The target is pilin from Moraxella nonliquefaciens.

Target sequence: VSEAFTLADGLKTSISTNRQNGRCFAEGKDTATDGIDKITGKYGTAEIVQGGTTNTADSLVCGIHYKFGTTGVSDKLIGKTITLKADEVAGKLVLEKIDTNDTTVENKYLPSAFKKASS

Starting binder: SDEEEEFVEVVEEVEELDPEEALELAQEYLEKLLEKVKKAKKKKGEDSLQILINIIILFPIIIAKAADDEELEDKIEEIMEIIDEIIKILS

Predicted starting complex, target first:
């Protein structure tokens, strides 16, 4: 269990290293590898997600996607998602859709910095 | 590293504790993290990214445990404010 939650350190390292190889996922793969790029906890699954153009570091988009499960999760959150783009140079995460991965968690449950733009 | 071990322990405890105890532990950790971030003055790059990733792993657990509990609503808002401060400093 504790190994699953060293995911934060692994994800940062994987994004930085794998991005140099034109991918966001470990070992140059086109999908997340369970246990490495994808970790399931008690309340949901965190994973690396990839968008943009592979093999082109300037166009490649890497991020983090969290999807709530069902066990022990509020009805308001079951199946909801959070998707954040990683900006390794700026050292921040920005709420942004990556490929087909979006954020469906309601703004009331997000920190102000990660709230979806609305008018 | 010692910081990542502490984070992992906090996450594991937050997952197992009752909602009230879990939120208290999470708030205590985040307050310590906020103070640490303030002392570092300005941090950008990979160190900042690591802290933000840790928050994104911990934060969903907090709201999953307590989102529907009106008695914990105020605590969730306190925790959200701490998270907002950390993000603001790291931005």
């Amino acid at each position: 269990v504790s190994e699953a939650f060293t995911l934060a350190d692994g994800l940062k390292t994987s994004i930085s290293t794998n991005r140099q190889n034109g991918r966001c996922f470990a070992e140059g793969k086109d999908t997340a590898t369970d246990g490495i790029d994808k970790i399931t906890g008690k309340y949901g699954t965190a994973e690396i997600v990839q968008g943009g153009t592979t093999n082109t570091a300037d166009s490649l988009v890497c991020g983090i996607h969290y999807k709530f499960g069902t066990t022990g999760v509020s009805d308001k959150l079951i199946g909801k998602t959070i998707t954040l783009k990683a900006d390794e140079v700026a050292g921040k995460l920005v709420l942004e859709k990556i490929d087909t991965n979006d954020t469906t968690v309601e703004n009331k449950y997000l920190p102000s910095a990660f709230k979806k733009a609305s008018s | 590293s010692d910081e990542e071990e502490e984070f992992v322990e906090v996450v594991e405890e937050v997952e197992e504790l009752d909602p009230e105890e879990a939120l208290e532990l999470a708030q205590e950790y985040l307050e310590k993290l906020l103070e640490k971030v303030k002392k570092a003055k300005k941090k950008k790059g990979e160190d900042s990214l690591q802290i933000l990733i840790n928050i994104i792993i911990l934060f969903p657990i907090i709201i999953a445990k307590a989102a529907d509990d009106e008695e914990l609503e105020d605590k969730i808002e306190e925790i959200m404010e701490i998270i907002d401060e950390i993000i603001k400093i790291l931005s």

All structures and outcomes here are computed rather than measured, with each change judged by how a model scores the predicted interface.

## Step 1: Positions 7, 45 and 87

What does Phe7Met + Gly45Ser + Ile87Val do to the binder? Phe7 has no steady target contact, Gly45 grazes pilin Gly91, and Ile87 rests on pilin Ala113 and Phe114.

The prediction is essentially unchanged. Met7 reaches pilin Ala4, Ser45 hydrogen-bonds to the backbone of pilin Glu88, and Val87 keeps both partners. Only improvements are carried forward, so the starting design remains the reference, the best so far.

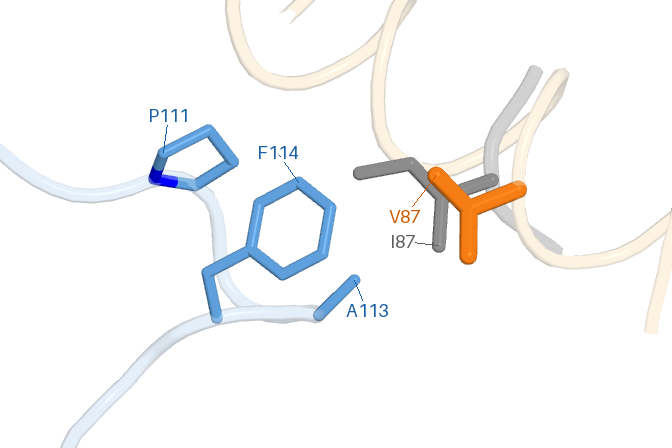
Ile87Val beside pilin Pro111, Ala113 and Phe114, with the old side chain gray, the new one orange and target residues blue. Only one of the repeated predictions is pictured each time, with dashes for its possible hydrogen bonds; the text counts only contacts that most of the models share.

## Step 2: Two glutamates

Does shortening two acids with Glu4Asp + Glu16Asp matter? Glu4 has no stable partner, and Glu16 only brushes pilin Lys42.

The score hardly moves. Asp4 meets pilin Phe5, while Asp16 makes no lasting contact. Both probably lie too near the rim to count.

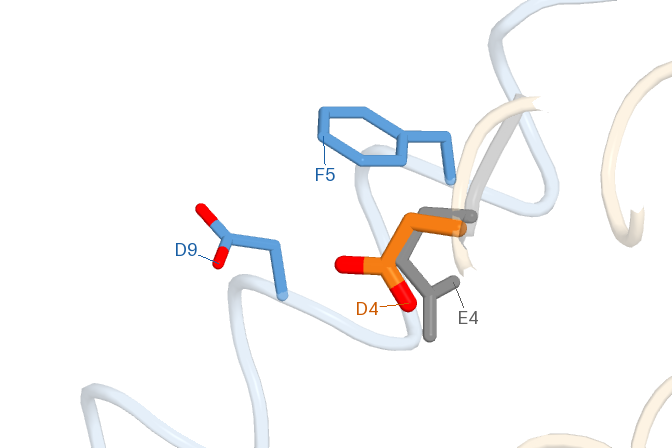
Glu4Asp with pilin Phe5 and Asp9.

## Step 3: Positions 45, 56 and 87

How does Gly45Pro + Ile56Phe + Ile87Trp fare? Gly45 skims pilin Gly91, Ile56 touches pilin Leu84 and Phe114, and Ile87 lies against pilin Ala113 and Phe114.

The modelled interaction gets stronger, and this design becomes the reference. Phe56 keeps the old contacts and adds pilin Ile64, His65, Tyr66 and Ile82. Trp87 adds pilin Leu84 and Leu93, hydrogen-bonding to the latter's backbone, and Pro45 meets pilin Val89. The rings plausibly fill hydrophobic space that isoleucine leaves empty, though no single substitution can take the credit.

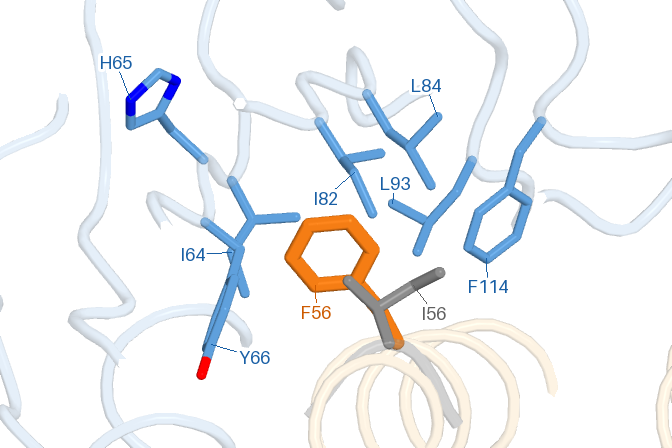
Ile56Phe among pilin Ile64, His65, Tyr66, Ile82, Leu84, Leu93 and Phe114.

## Step 4: Positions 50 and 52

What if glutamine and leucine trade places in Gln50Leu + Leu52Gln? Gln50 leans on pilin Lys12, and Leu52 on pilin Lys92 and Leu93.

The variant comes out level with the reference. Leu50 just grazes pilin Ala8. Gln52 preserves the packing and hydrogen-bonds to the backbone of pilin Gly91 and Leu93, which may explain why a polar residue is tolerated.

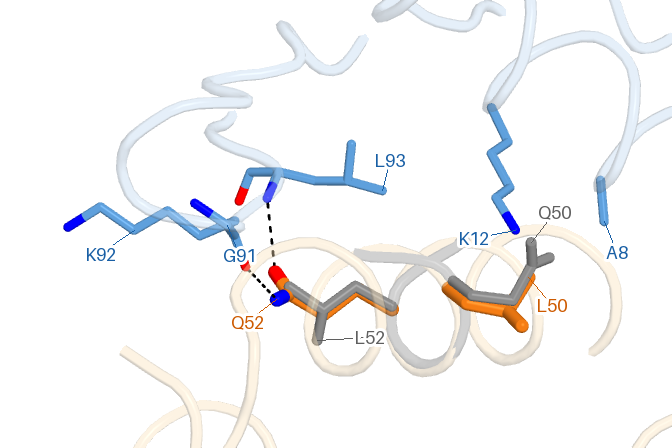
Leu52Gln and Gln50Leu near pilin Ala8, Lys12, Gly91, Lys92 and Leu93.

## Step 5: First helix and loop

What comes of Val11Leu + Glu12Lys + Ala67Glu? Val11 lightly touches pilin Ala4, Glu12 brushes pilin Val1 and Ser2, and Ala67 sits on pilin Tyr109.

There is no clear predicted change. Leu11 stays marginal, and Lys12 rests on pilin Val1. Glu67 adds pilin Leu77 and a hydrogen bond to pilin Ser74, but binder Asp68 loses its own bond to that serine, so the two may cancel.

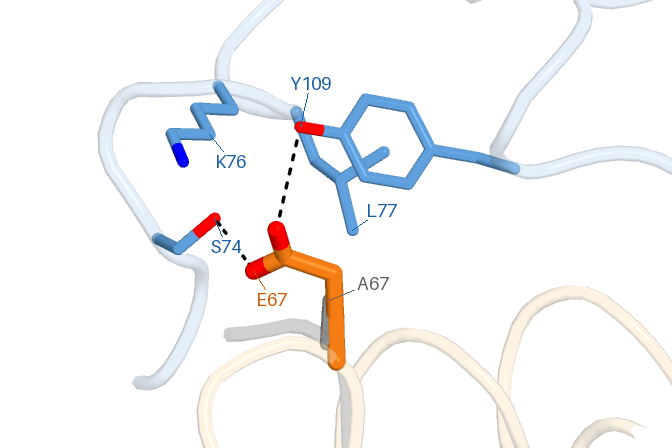
Ala67Glu with pilin Ser74, Lys76, Leu77 and Tyr109.

## Step 6: Positions 4, 15 and 64

How does added positive charge, through Glu4Gln + Glu15Lys + Ala64Lys, play out? Glu4 grazes pilin Phe5, Glu15 packs and hydrogen-bonds with pilin Lys42, and Ala64 sits against pilin Tyr43.

This design is inferior by the score. Gln4 skims pilin Ala8, Lys15 forms a salt bridge with pilin Glu3, and Lys64 hydrogen-bonds to the backbone of pilin Gly72. Binder Lys65, however, loses its hold on pilin Tyr43, perhaps because its longer neighbor crowds the spot.

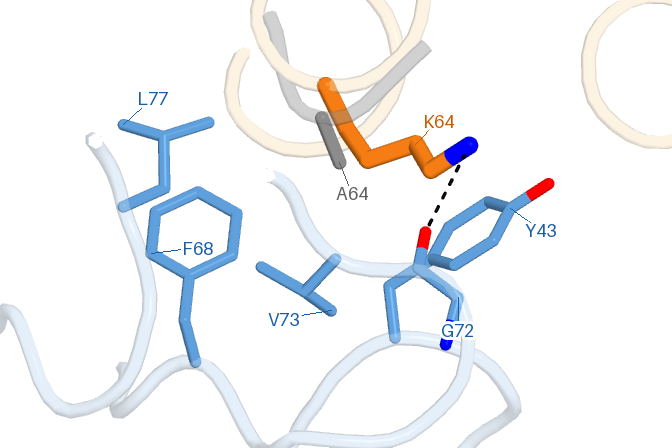
Ala64Lys near pilin Tyr43, Phe68, Gly72, Val73 and Leu77.

## Step 7: Positions 52 and 61

What happens when two greasy residues turn acidic in Leu52Glu + Ile61Glu? Leu52 contacts pilin Lys92 and Leu93, and Ile61 contacts pilin Tyr43.

The prediction calls it a tie. Glu52 hydrogen-bonds to the backbone of pilin Leu93, and Glu61 to pilin Tyr66 and the backbone of Lys42 and Tyr43. These bonds may merely repay the cost of stripping water from the charges.

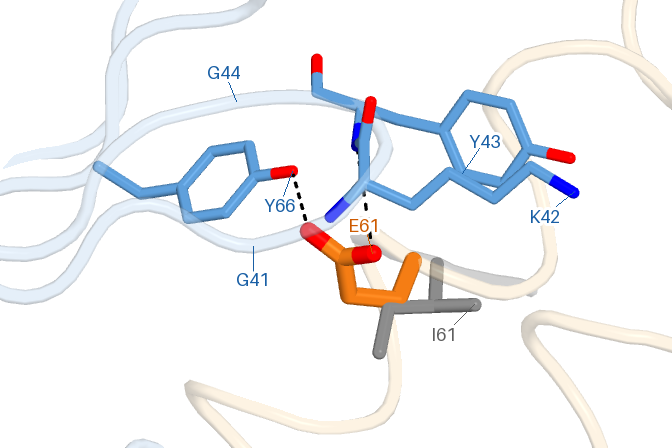
Ile61Glu beside pilin Gly41, Lys42, Tyr43, Gly44 and Tyr66.

## Step 8: Positions 59 and 64

Where does Phe59Arg + Ala64Leu lead? Phe59 lies across pilin Tyr109, Leu110 and Pro111, while Ala64 touches pilin Tyr43.

It brings a large predicted loss. The model cannot place the binder with confidence, so there are no new contacts to read. A charge on a hydrophobic patch and extra bulk at position 64 are both plausible causes.

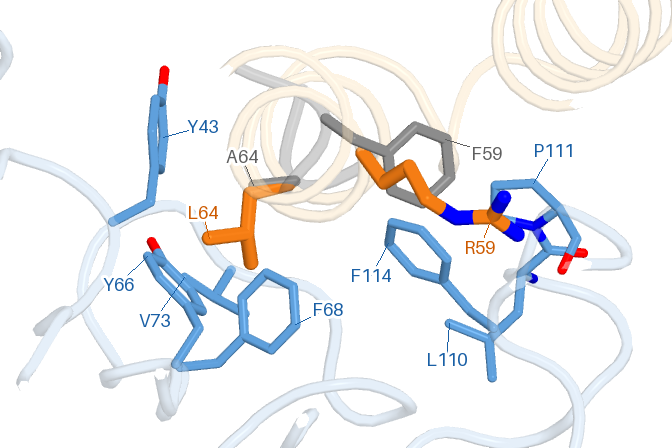
Ala64Leu and Phe59Arg, laid onto the earlier design's pose, near pilin Tyr43, Tyr66, Phe68, Leu110, Pro111 and Phe114.

## Step 9: Positions 45, 56 and 64

What do three charges, Pro45Glu + Phe56Arg + Ala64Lys, do? Pro45 touches pilin Val89, Phe56 fills the pocket around pilin Ile64, Leu84 and Phe114, and Ala64 meets pilin Tyr43.

The variant falls far behind in the prediction, with no reliable binding pose. Burying arginine in a largely nonpolar pocket is likely costly, though the other substitutions may contribute.

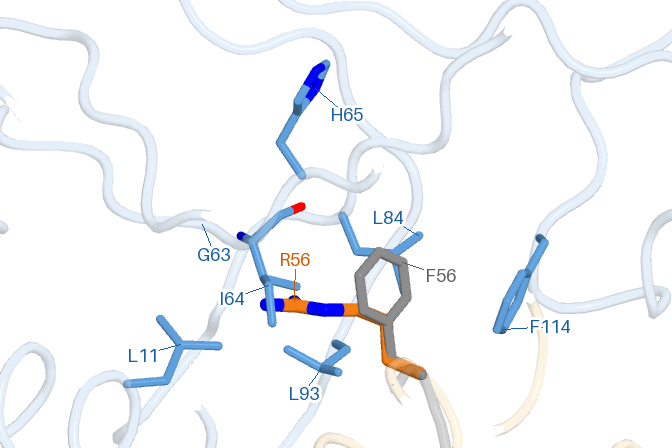
Phe56Arg, laid onto the earlier design's pose, among pilin Leu11, Ile64, His65, Leu84, Leu93 and Phe114.

## Step 10: Positions 57, 67 and 87

What about three hydroxyl groups, with Ile57Tyr + Ala67Thr + Trp87Tyr? Ile57 touches pilin Leu7, Ala67 touches pilin Tyr109, and Trp87 spans pilin Leu84, Leu93, Ala113 and Phe114.

The modelled interaction holds steady. Tyr57 adds pilin Ala4, Ala46 and Tyr66, Thr67 moves to pilin Ser74 and Leu77, and Tyr87 retains only pilin Ala113 and Phe114. Gains at 57 may offset losses at 87.

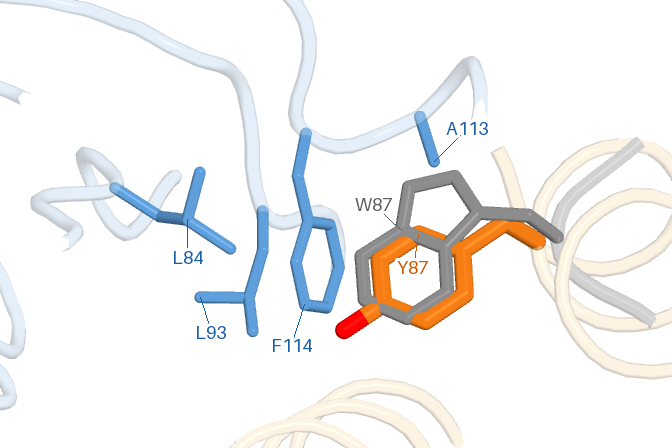
Trp87Tyr with pilin Leu84, Leu93, Ala113 and Phe114.

## Step 11: Positions 49, 64 and 80

How does Leu49Val + Ala64Lys + Met80Tyr compare? Leu49 contacts pilin Glu88, Gly91 and Leu93, Ala64 contacts pilin Tyr43, and Met80 contacts pilin Leu110 and Pro111.

The change is predicted to diminish binding. Tyr80 gains a hydrogen bond to the backbone of pilin Tyr109, but Val49 swaps its partners for pilin Ile15, and Lys64 again reaches pilin Gly72. Every design that enlarges Ala64 has lost ground, which makes it a suspect, though it never changes alone.

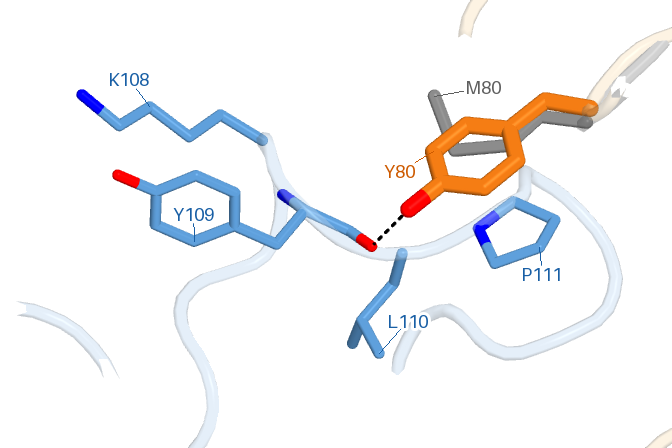
Met80Tyr beside pilin Lys108, Tyr109, Leu110 and Pro111.

## Step 12: The start of the third helix

What is the effect of Glu46Asp + Leu49Phe + Gln50Ser? Glu46 and Gln50 both touch pilin Lys12, and Leu49 lies on pilin Glu88, Gly91 and Leu93.

By the score, it is a draw. Asp46 and Ser50 let go of the target, while Phe49 covers pilin Ile15, Ala86, Gly91, Lys92 and Leu93. Either the lysine contacts matter little or the ring makes up for them.

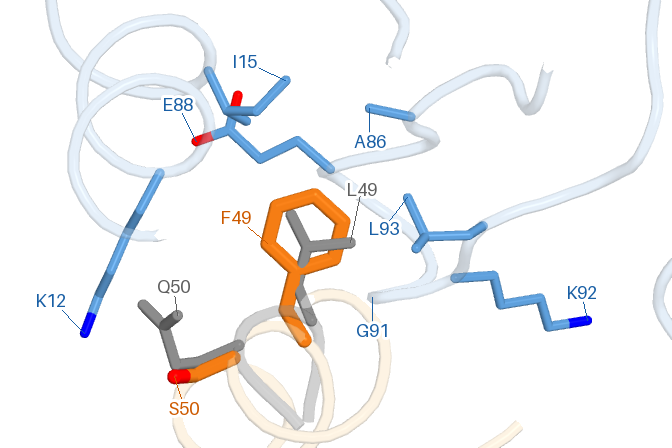
Leu49Phe and Gln50Ser near pilin Lys12, Ile15, Ala86, Glu88, Gly91, Lys92 and Leu93.

## Step 13: Positions 59 and 84

Do the conservative substitutions Phe59Tyr + Asp84Glu register? Phe59 covers pilin Tyr109, Leu110 and Pro111, and Asp84 touches pilin Pro111 and hydrogen-bonds to pilin Ser112.

Predicted binding stays about the same. Tyr59 gives up pilin Leu110 but hydrogen-bonds to the backbone of pilin Tyr109, and Glu84 reproduces the aspartate's contacts. Keeping a ring and an acid seems sufficient.

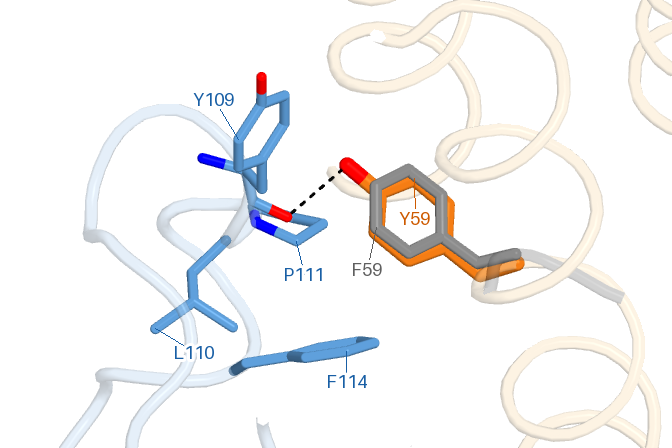
Phe59Tyr against pilin Tyr109, Leu110, Pro111 and Phe114.

## Step 14: Three amides

What follows from Pro45Gln + Phe56Asn + Trp87Gln? Pro45 rests on pilin Val89, while Phe56 and Trp87 share the hydrophobic surface around pilin Leu84 and Phe114.

The modelled interaction gets weaker. Gln45 hydrogen-bonds to the backbone of pilin Glu88 and Val89, but Asn56 reaches only pilin Leu84, Leu93 and Phe114, and Gln87 only pilin Phe114. Bonds at the edge apparently cannot replace the lost aromatic packing.

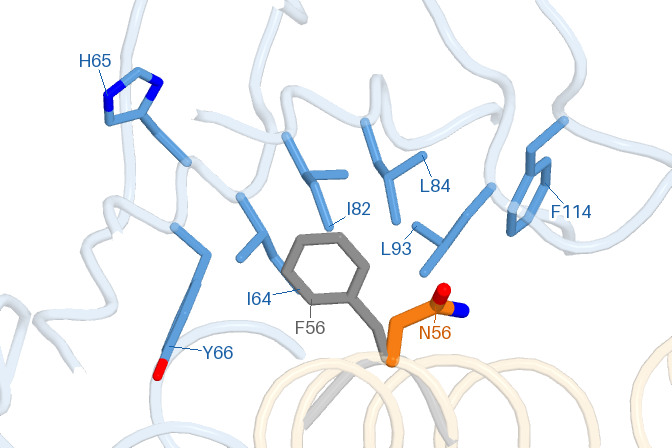
Phe56Asn among pilin Ile64, His65, Tyr66, Ile82, Leu84, Leu93 and Phe114.

## Step 15: Positions 15, 49 and 56

How does the binder respond to Glu15Lys + Leu49Ala + Phe56Leu? Glu15 contacts pilin Lys42, Leu49 contacts pilin Glu88, Gly91 and Leu93, and Phe56 occupies its pocket.

The result is far inferior by the score. Leu56 keeps only pilin Ile64 and Leu84, and Ala49 scarcely reaches pilin Ile15. Shrinking two hydrophobic residues together probably leaves gaps. Lys15 retains a backbone hydrogen bond with pilin Lys42, but their like charges may add to the cost.

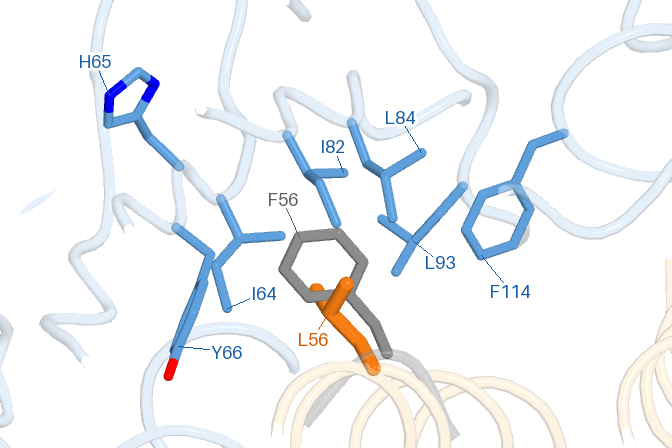
Phe56Leu with pilin Ile64, His65, Tyr66, Ile82, Leu84, Leu93 and Phe114.

## Step 16: Positions 8 and 67

What does Val8Glu + Ala67Val bring? Val8 touches pilin Phe5, and Ala67 touches pilin Tyr109.

The pair is predicted to boost binding, and this design becomes the reference. Glu8 still rests on pilin Phe5, while Val67 extends to pilin Lys76 and Leu77 and keeps pilin Tyr109. A compact nonpolar group may suit this spot better than the glutamate or threonine tried earlier, although a role for Glu8 cannot be excluded.

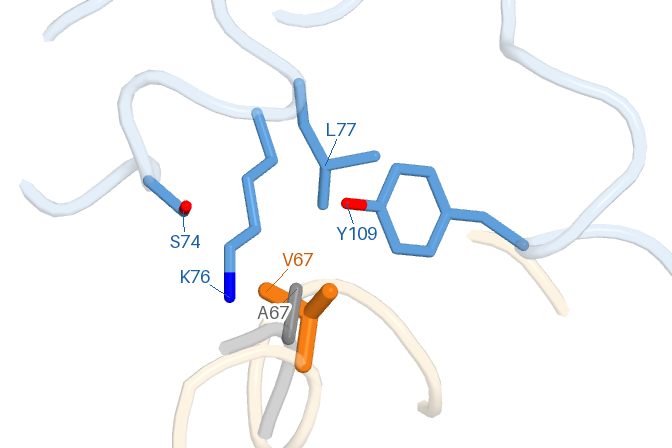
Ala67Val beside pilin Ser74, Lys76, Leu77 and Tyr109.

## Step 17: Positions 49, 50 and 67

How does Leu49Trp + Gln50Asp + Val67Trp turn out? Leu49 meets pilin Glu88, Gly91 and Leu93, Gln50 meets pilin Lys12, and Val67 meets pilin Lys76, Leu77 and Tyr109.

The modelled interaction gets much weaker. Trp49 touches the same residues as the tolerated Phe49, and Asp50 keeps pilin Lys12. Trp67, however, holds only pilin Tyr109, and binder Asp68 loses its salt bridge to pilin Lys76. The loop may lack room for so large a ring.

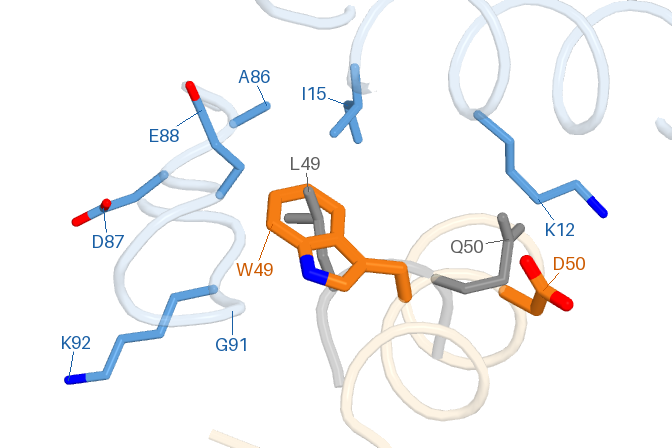
Leu49Trp and Gln50Asp near pilin Lys12, Ile15, Ala86, Asp87, Glu88, Gly91 and Lys92.

## Step 18: Positions 52 and 56

What happens with Leu52Gln + Phe56Trp? Leu52 lies on pilin Lys92 and Leu93, and Phe56 nestles among pilin Ile64, His65, Tyr66, Ile82, Leu84 and Phe114.

The predicted loss is large. The binder shifts, and neither new residue keeps a steady target contact. Since Leu52Gln is tolerated in step 4, the likelier cause is a tryptophan too big for the pocket.

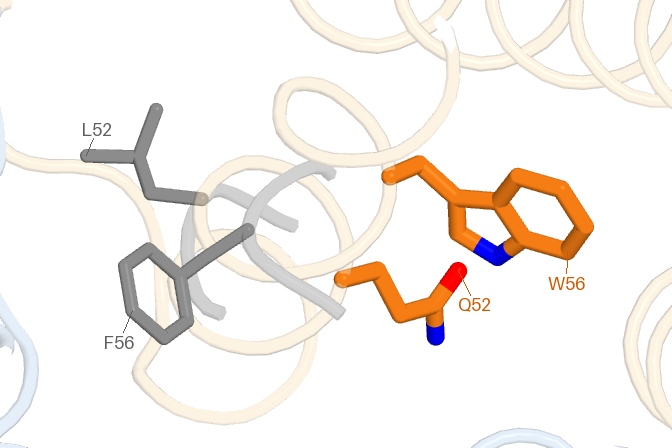
Phe56Trp and Leu52Gln, with the old binder laid onto the new pose and no target residue close enough to draw.

## What the predictions favor

The best design comes from step 16 and carries Val8Glu + Gly45Pro + Ile56Phe + Ala67Val + Ile87Trp. It comes out far ahead of the start in the prediction, with a confidently modelled interface.

Its sequence: SDEEEEFEEVVEEVEELDPEEALELAQEYLEKLLEKVKKAKKKKPEDSLQILINIFILFPIIIAKAVDDEELEDKIEEIMEIIDEIWKILS

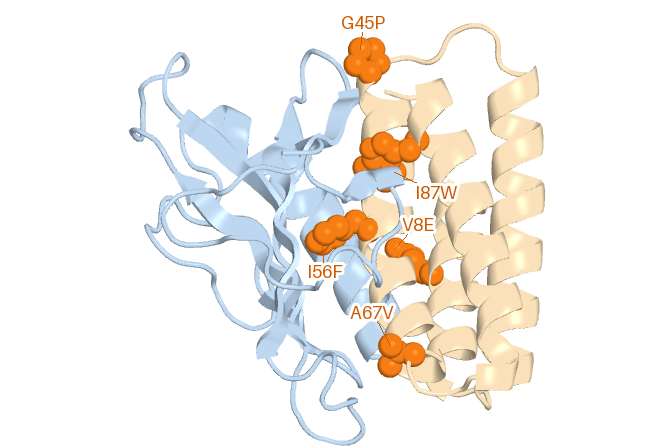
The whole final complex, with pilin pale blue, the binder pale orange and side chains that differ from the start as orange spheres.

The predictions favor hydrophobic side chains of the right size, though most substitutions are tested only in groups. Binder position 56 does best with phenylalanine, in the pocket around pilin Ile64, Tyr66, Leu84 and Phe114. Nearby, 87 suits tryptophan or tyrosine, and 49 suits leucine or phenylalanine. The models also favor a ring at 59 over pilin Pro111, alanine at 64 against pilin Tyr43, and valine at 67 by pilin Leu77 and Tyr109.

Binder positions 52 and 61 accept polar residues that find hydrogen bonds, and either acid at 84 pairs with pilin Ser112, but extra hydrogen bonds alone bring no predicted gain. The changes to avoid, judging by the designs that fall behind, are arginine at 56 or 59, lysine at 15, enlarging Ala64, shrinking Leu49 or Phe56, and tryptophan at 56 or 67.